Antibody Fv variants against a GGDEF domain-containing protein

The target was a GGDEF domain-containing protein from Mitsuokella.

Target sequence: MTRLANVKGLLFLLAQYLDEYRFGHRNFVAVFIRIRAIDRLLRRYGEEACNELLGCIADEIRRIVGPVGASGRFDRNQFLVFSQYTSQEEVRDLGQRLRTGIEAIHSFGQRSCTLFVEMHMAYPQDQSDFYEDIIAALLDRWKKKS

Starting Fv, with heavy and light chains each numbered sequentially: VH: QVQLQESGPGLVKPSETLSLTCTVSGFSIDSNFWHWVRQAPGKGLEWLGVIFLFDVAIYNTPFTSRLTISVDTSKNQFSLKLSSVTAADTAVYYCARGLGASKQHWGQGTLVTVSS VL: EIVLTQSPDFQSVTPKEKVTITCRASQSVRSLLHWYQQKPDQSPKLLIKHASTLESGIPSRFSGSGSGTDFTLTINSLEAEDAATYYCQQRFFLPPTFGQGTKLEIK

Modelled complex:
Amino acid sequence: MTRLANVKGLLFLLAQYLDEYRFGHRNFVAVFIRIRAIDRLLRRYGEEACNELLGCIADEIRRIVGPVGASGRFDRNQFLVFSQYTSQEEVRDLGQRLRTGIEAIHSFGQRSCTLFVEMHMAYPQDQSDFYEDIIAALLDRWKKKS
Amino acid sequence: QVQLQESGPGLVKPSETLSLTCTVSGFSIDSNFWHWVRQAPGKGLEWLGVIFLFDVAIYNTPFTSRLTISVDTSKNQFSLKLSSVTAADTAVYYCARGLGASKQHWGQGTLVTVSS
Amino acid sequence: EIVLTQSPDFQSVTPKEKVTITCRASQSVRSLLHWYQQKPDQSPKLLIKHASTLESGIPSRFSGSGSGTDFTLTINSLEAEDAATYYCQQRFFLPPTFGQGTKLEIK
Repeated sequence: MTRLANVKGLLFLLAQYLDEYRFGHRNFVAVFIRIRAIDRLLRRYGEEACNELLGCIADEIRRIVGPVGASGRFDRNQFLVFSQYTSQEEVRDLGQRLRTGIEAIHSFGQRSCTLFVEMHMAYPQDQSDFYEDIIAALLDRWKKKS
Repeated sequence: QVQLQESGPGLVKPSETLSLTCTVSGFSIDSNFWHWVRQAPGKGLEWLGVIFLFDVAIYNTPFTSRLTISVDTSKNQFSLKLSSVTAADTAVYYCARGLGASKQHWGQGTLVTVSS
Repeated sequence: EIVLTQSPDFQSVTPKEKVTITCRASQSVRSLLHWYQQKPDQSPKLLIKHASTLESGIPSRFSGSGSGTDFTLTINSLEAEDAATYYCQQRFFLPPTFGQGTKLEIK
């Protein structure tokens, strides 16, 4: 069973992505994912029932991101992906595959669901190696879009 | 004009819970990293933990069973609770913003003494 | 966890002289190391970020150098007001860890 990185592990990987960006000139993108239906389903059915759904979502994210990317769960209904890229076409393809794969999940256990993915792509905006600044800027843009 | 101000009881009895609140002004708590650091008398700085995204907390390993950091966005505050305190928890407690950021803000610190 | 070891723990120094404080990391932290000054009854004050970049408002007698595992804080021509405890802090790994501190006193 593939596990998404916990928050501590995700921040550690972000530091490595930032190091490669700053010193190795390797571009990366942060993909924020929110699935509001998770909140409604958790209220209706409780955590135990929804754990199967969360596992399906996590497995799909890991499958799409692959071994060279990083993914983690921030909150009950939010996920974060880091991926290095060489073209904007790769970024758009990643986003489309994430949306399509997650939204194709229509059931968990004996229950049906309809998932809609809210997604925000964000990039390091300067040559800073301060990971808290980059995460704060990404979160600020995400909240303004919402 | 970001300001952080610690508040809470200066004296806590052994085995009880130490509770502190940091009030943030001049900045929204929503999108930042909010840290607690302490310093025992005559000792160095000890990082306790950080909270961001309202409820995502990372604690220093020795404190994972006793420490809770939480946010109250309606009051623009974040808080520390440290359970089962002993005399070893006597320290000046600082709240801080952005220890991993280009700009940092620190509270003035508040001394908490654990004594019978 | 990354351990930062400072040297010396304590130094009694004469004004106008050069002071050197070292910080050694247990693993490479690249250049992601900060230096702080802390005076009695005050919160820590950031002096130097990224091993060598002087924070705005800090006197030019302070400088930093190093990368990887070995870092140095230098105070050229010590002033009486520089009596304080100095800490290094790494930002490459989480959690951010501090050195044990170096206390400078004036002779």

All structures and binding effects described here were predicted by computation, and none was measured at the bench.

Candidate 1. The edits were heavy A101V + light L94Y, in CDR-H3 and CDR-L3. The starting design had no reliable pose, so neither old residue had assignable contacts. Following the edits, the complex showed impaired predicted binding, and they were dropped. The pose remained uncertain and offered no explanation.

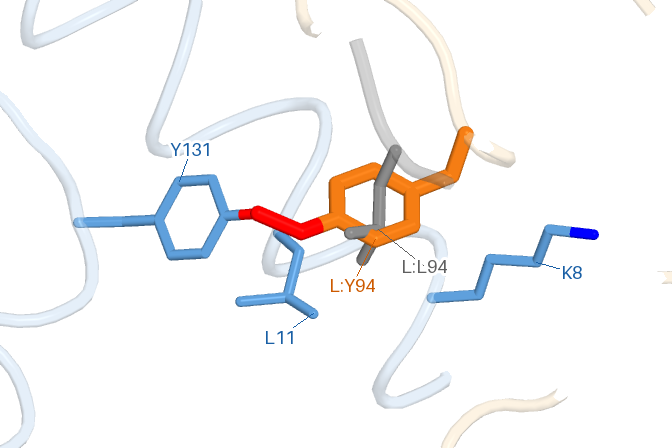
Light L94Y is shown near target K8, L11 and Y131, with the old side chain gray, the new one orange and target residues blue. Only one of the repeated predictions is pictured each time, with dashes for its possible hydrogen bonds; the text follows the consensus of the predictions, so the two can differ.

Candidate 2. Heavy F33R + heavy A101F put a charge into CDR-H1 and a ring into CDR-H3 of the starting design. This form was predicted to grip the target less tightly. Without a settled pose, I could not tell which edit was responsible.

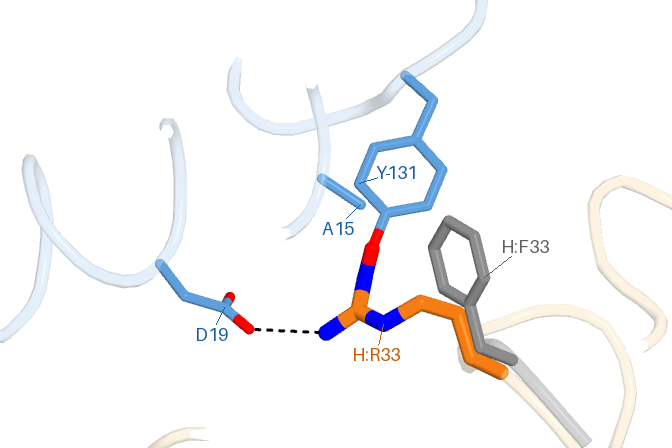
Heavy F33R is shown with target A15, D19 and Y131, with the old binder superposed on the new pose.

Candidate 3. Heavy F33K alone exchanged the same CDR-H1 ring for a flexible, positive side chain. The modelled interface was plausibly less stable than that of the start. The position may prefer an aromatic residue, though there were no dependable contacts to show why.

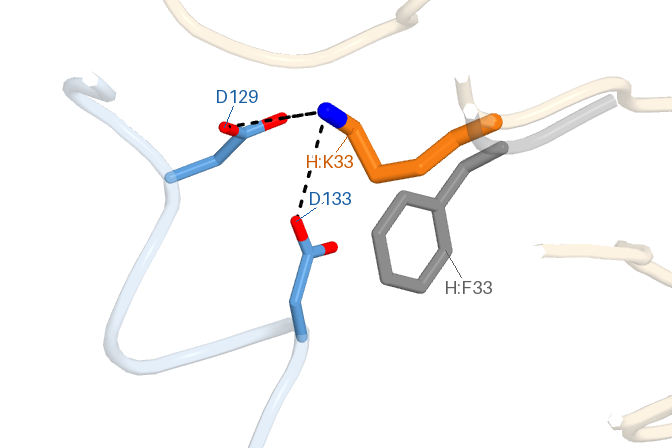
Heavy F33K is shown with target D129 and D133, with the old binder superposed on the new pose.

Candidate 4. Heavy A101Y + light S31R enlarged two small residues, in CDR-H3 and CDR-L1. Basically, the pair pushed predicted binding downward. The Fv again found no definite placement, leaving the cause open.

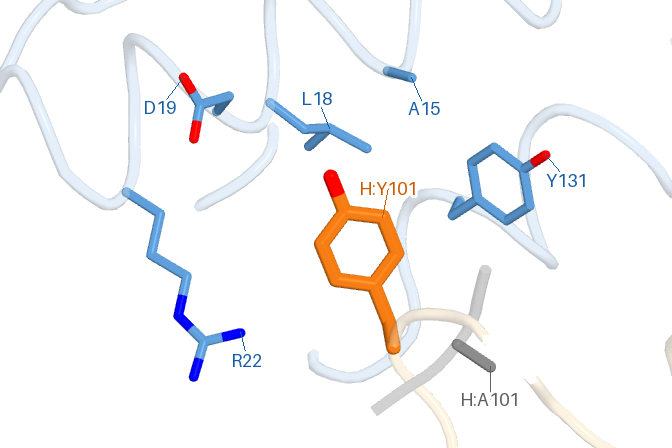
Heavy A101Y is shown with target A15, D19, R22 and Y131, with the old binder superposed on the new pose.

Candidate 5. Heavy F33L + heavy V56L placed leucines in CDR-H1 and CDR-H2. Against the start, still the best design so far, computed binding was weaker. The pose was unresolved, but arginine, lysine and leucine at heavy 33 had now all appeared in poorer candidates, suggesting that the ring mattered.

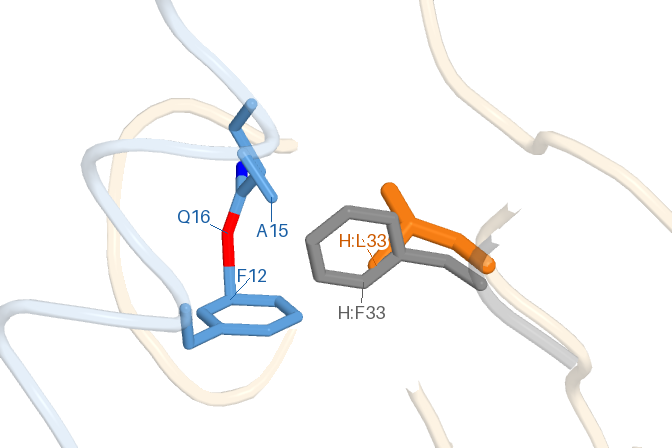
Heavy F33L is shown with target F12, A15 and Q16, with the old binder superposed on the new pose.

Candidate 6. Heavy F54M + heavy S102K replaced a CDR-H2 ring and a CDR-H3 serine, neither with known partners. Following these edits, the complex showed greatly improved predicted binding, and this became the best design so far. A credible pose emerged, in which heavy K102 formed salt bridges with target D126 and D129 and a backbone hydrogen bond to target D133. Heavy M54 made no consistent contact. I suspect the lysine anchored the Fv on this acidic loop, although the edits were never separated.

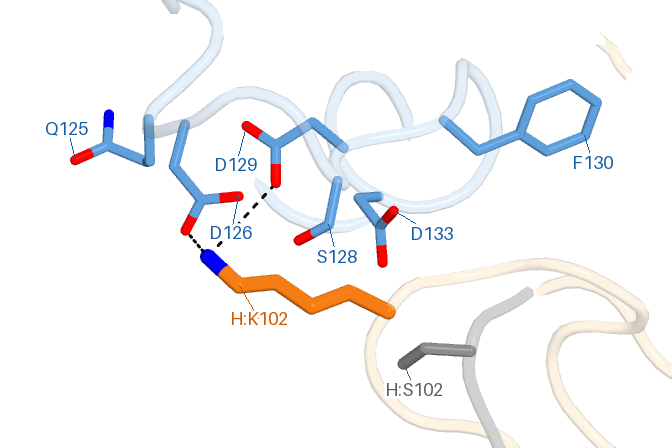
Heavy S102K is shown with target D126, S128, D129 and D133.

Candidate 7. Heavy L99Y + heavy K103F put two aromatics into CDR-H3. The backbone of heavy L99 had hydrogen-bonded to target E132, while heavy K103 had only grazed target D133. This form was predicted to grip far less tightly than candidate 6. The defined pose was lost, perhaps because the rings crowded the loop or because a positive charge was removed beside an acidic surface.

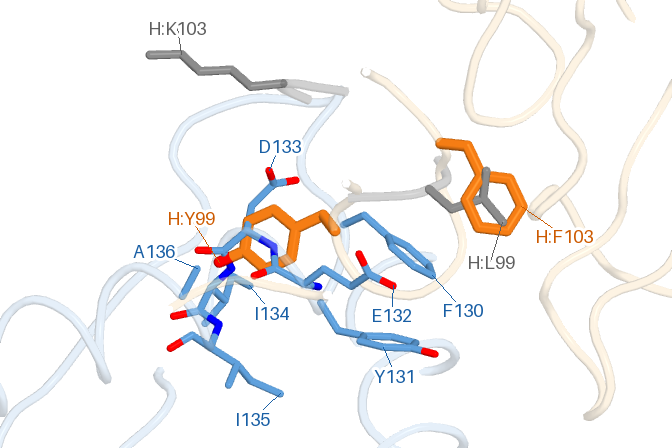
Heavy L99Y + heavy K103F are shown with target residues F130 through A136, with the variant superposed on the earlier pose.

Candidate 8. Light H50Y changed a CDR-L2 histidine that had rested against target R22 and S128, with a backbone hydrogen bond to that arginine. The modelled interface was plausibly much less stable, so candidate 6 stood. No trustworthy pose remained, and the contacts could not explain why this modest enlargement cost so much here.

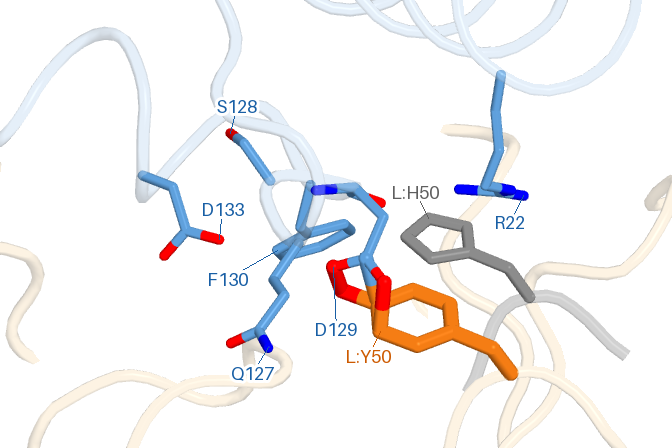
Light H50Y is shown with target R22, S128, D129 and F130.

Candidate 9. Heavy N32Y + light R91G altered CDR-H1 and CDR-L3. Heavy N32 had merely brushed target A136, whereas light R91 had lain against target F130, hydrogen-bonded to target Y131 and formed a salt bridge with target E132. The pair pushed predicted binding downward and was not kept. Heavy Y32 packed against target A136, but light G91 hardly reached its neighbors. The salt bridge from heavy K102 to target D126 was among other losses, although heavy G100 gained a backbone hydrogen bond to target E132. Removing the well-connected arginine was the likelier cause.

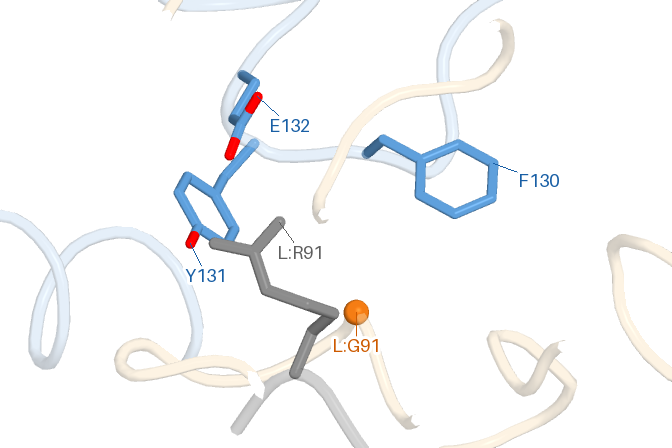
Light R91G is shown with target F130, Y131 and E132.

Candidate 10. Heavy S31N + light L94Y changed a CDR-H1 serine that had hydrogen-bonded to target D140 and a CDR-L3 leucine that had leaned on target K8 and L11. Against the best design so far, computed binding was far weaker. The Fv no longer docked convincingly. Either larger side chain might have fitted poorly against the target's helices; light L94Y had also appeared in candidate 1, but never alone.

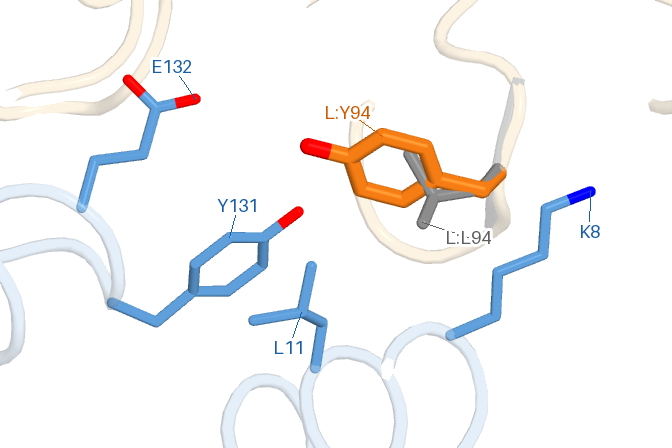
Light L94Y is shown with target K8, L11, Y131 and E132, with the variant superposed on the earlier pose.

Candidate 11. Heavy V56K replaced a CDR-H2 valine that had touched target V7. Following this edit, the complex showed improved predicted binding over candidate 6 and became the best design so far. Heavy K56 lay against target D75, on a strand, and formed a salt bridge with it. That charge pair probably outweighed the loss of the valine's packing and of the contact between light L94 and target L11.

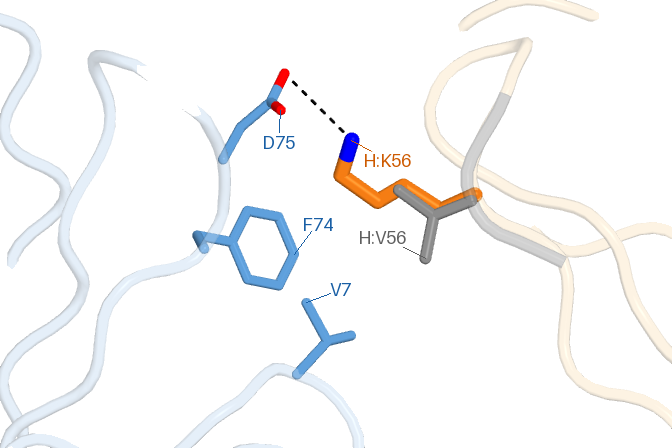
Heavy V56K is shown with target V7, F74 and D75.

Candidate 12. The edits were heavy K102Q + light L32I. The lysine had bridged target D126 and D129 and packed along that loop, while the CDR-L1 leucine had contacted target A15, D19 and F130. This form was expected to grip less tightly than candidate 11. Heavy Q102 kept the backbone hydrogen bond to target D133 and bonded to the backbone of target Q127, but both salt bridges were gone. Light I32 retained only target D19. The loss fitted a need for positive charge at heavy 102, though reduced light-chain packing may have contributed.

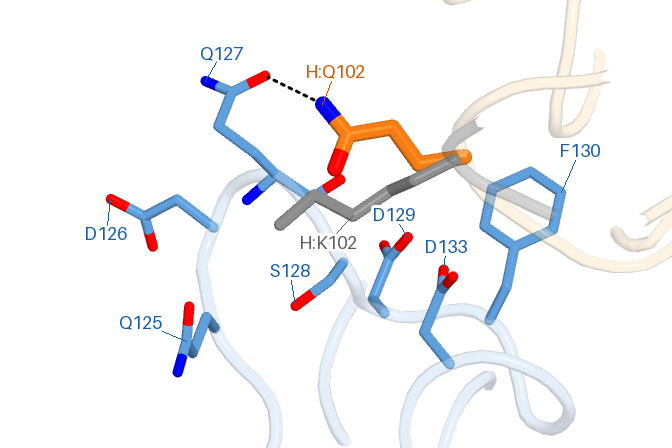
Heavy K102Q is shown with target D126, Q127, D129 and D133.

Candidate 13. Heavy L99V + light F92W changed the CDR-H3 residue whose backbone had bonded to target E132 and a CDR-L3 ring that had covered target F12, A15 and Q16. The modelled interface was plausibly less stable, and candidate 11 stayed ahead. Heavy V99 scarcely met target E132, and heavy G100 took over the backbone bond. Light W92 kept the ring's partners and reached target D19, but light S31 and L32 lost their contacts there. The indole may have displaced them, or the branched valine may have strained CDR-H3.

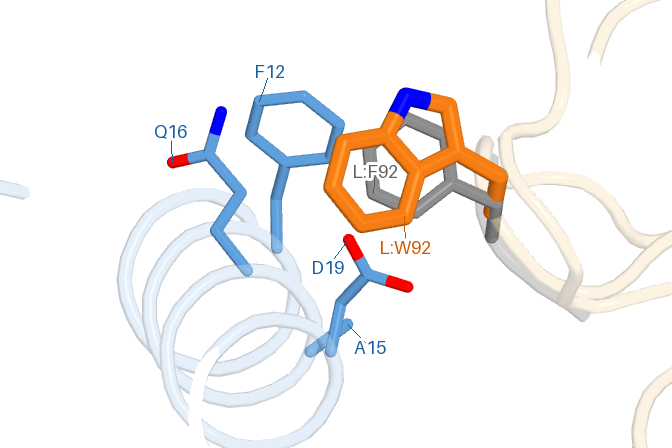
Light F92W is shown with target F12, A15, Q16 and D19.

Candidate 14. Heavy N32Y + light H50Y introduced two tyrosines into candidate 11. There, heavy N32 had just skimmed target A136, and light H50 had hydrogen-bonded to target R22 and packed against target R22, S128 and F130. Basically, the pair pushed predicted binding upward, and both were kept. Heavy Y32 lay across target E132, D133 and A136 and hydrogen-bonded to the aspartate. Light Y50 held on to target R22 and added hydrogen bonds to the backbone of target S128 and D129. Elsewhere, heavy K56 gained packing against target F74, while heavy K102 lost its backbone bond to target D133. Tyrosine's ring and hydroxyl probably suited these polar surfaces, but only in context. Light H50Y had done badly alone, before heavy V56K was present, and heavy N32Y had lost alongside light R91G, so neither could take sole credit.

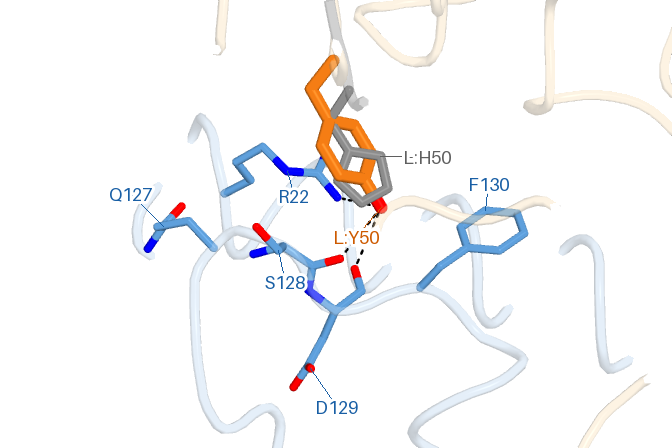
Light H50Y is shown with target R22, Q127, S128, D129 and F130.

Candidate 14 was the best overall, with a confidently modelled interface and far better predicted binding than the start. It carried heavy N32Y + heavy F54M + heavy V56K + heavy S102K + light H50Y.

Final sequence: VH: QVQLQESGPGLVKPSETLSLTCTVSGFSIDSYFWHWVRQAPGKGLEWLGVIFLMDKAIYNTPFTSRLTISVDTSKNQFSLKLSSVTAADTAVYYCARGLGAKKQHWGQGTLVTVSS VL: EIVLTQSPDFQSVTPKEKVTITCRASQSVRSLLHWYQQKPDQSPKLLIKYASTLESGIPSRFSGSGSGTDFTLTINSLEAEDAATYYCQQRFFLPPTFGQGTKLEIK

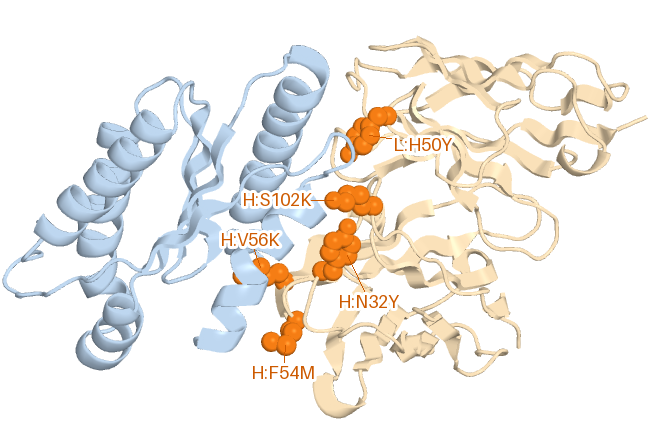
The final complex is shown with the target pale blue, the binder pale orange and the side chains that differ from the start as orange spheres.

For this target, the predictions favored positive side chains facing its carboxylates: heavy K102 at target D126 and D129, heavy K56 at target D75, and light R91 at target E132. Of these, only heavy K56 was tested in isolation. Light R30, never varied, added a salt bridge to target D19.

Around those charges, the predictions favored aromatic and aliphatic packing. Heavy F33 sat against target Y131, E132 and I135, heavy F52 and L53 met target F74, and light L32, F92, F93 and L94 lined the target helix from K8 to D19. Tyrosines at heavy 32 and light 50 were favored together, with heavy K56 already present.

The predictions argued against replacing heavy F33 or making light H50Y without its companion edits. More tentatively, since these edits came in pairs, they disfavored removing the charge at heavy 102 or light 91, changing the leucines at heavy 99 and light 32, and adding bulk at heavy 31, 101 and 103 or light 31, 92 and 94.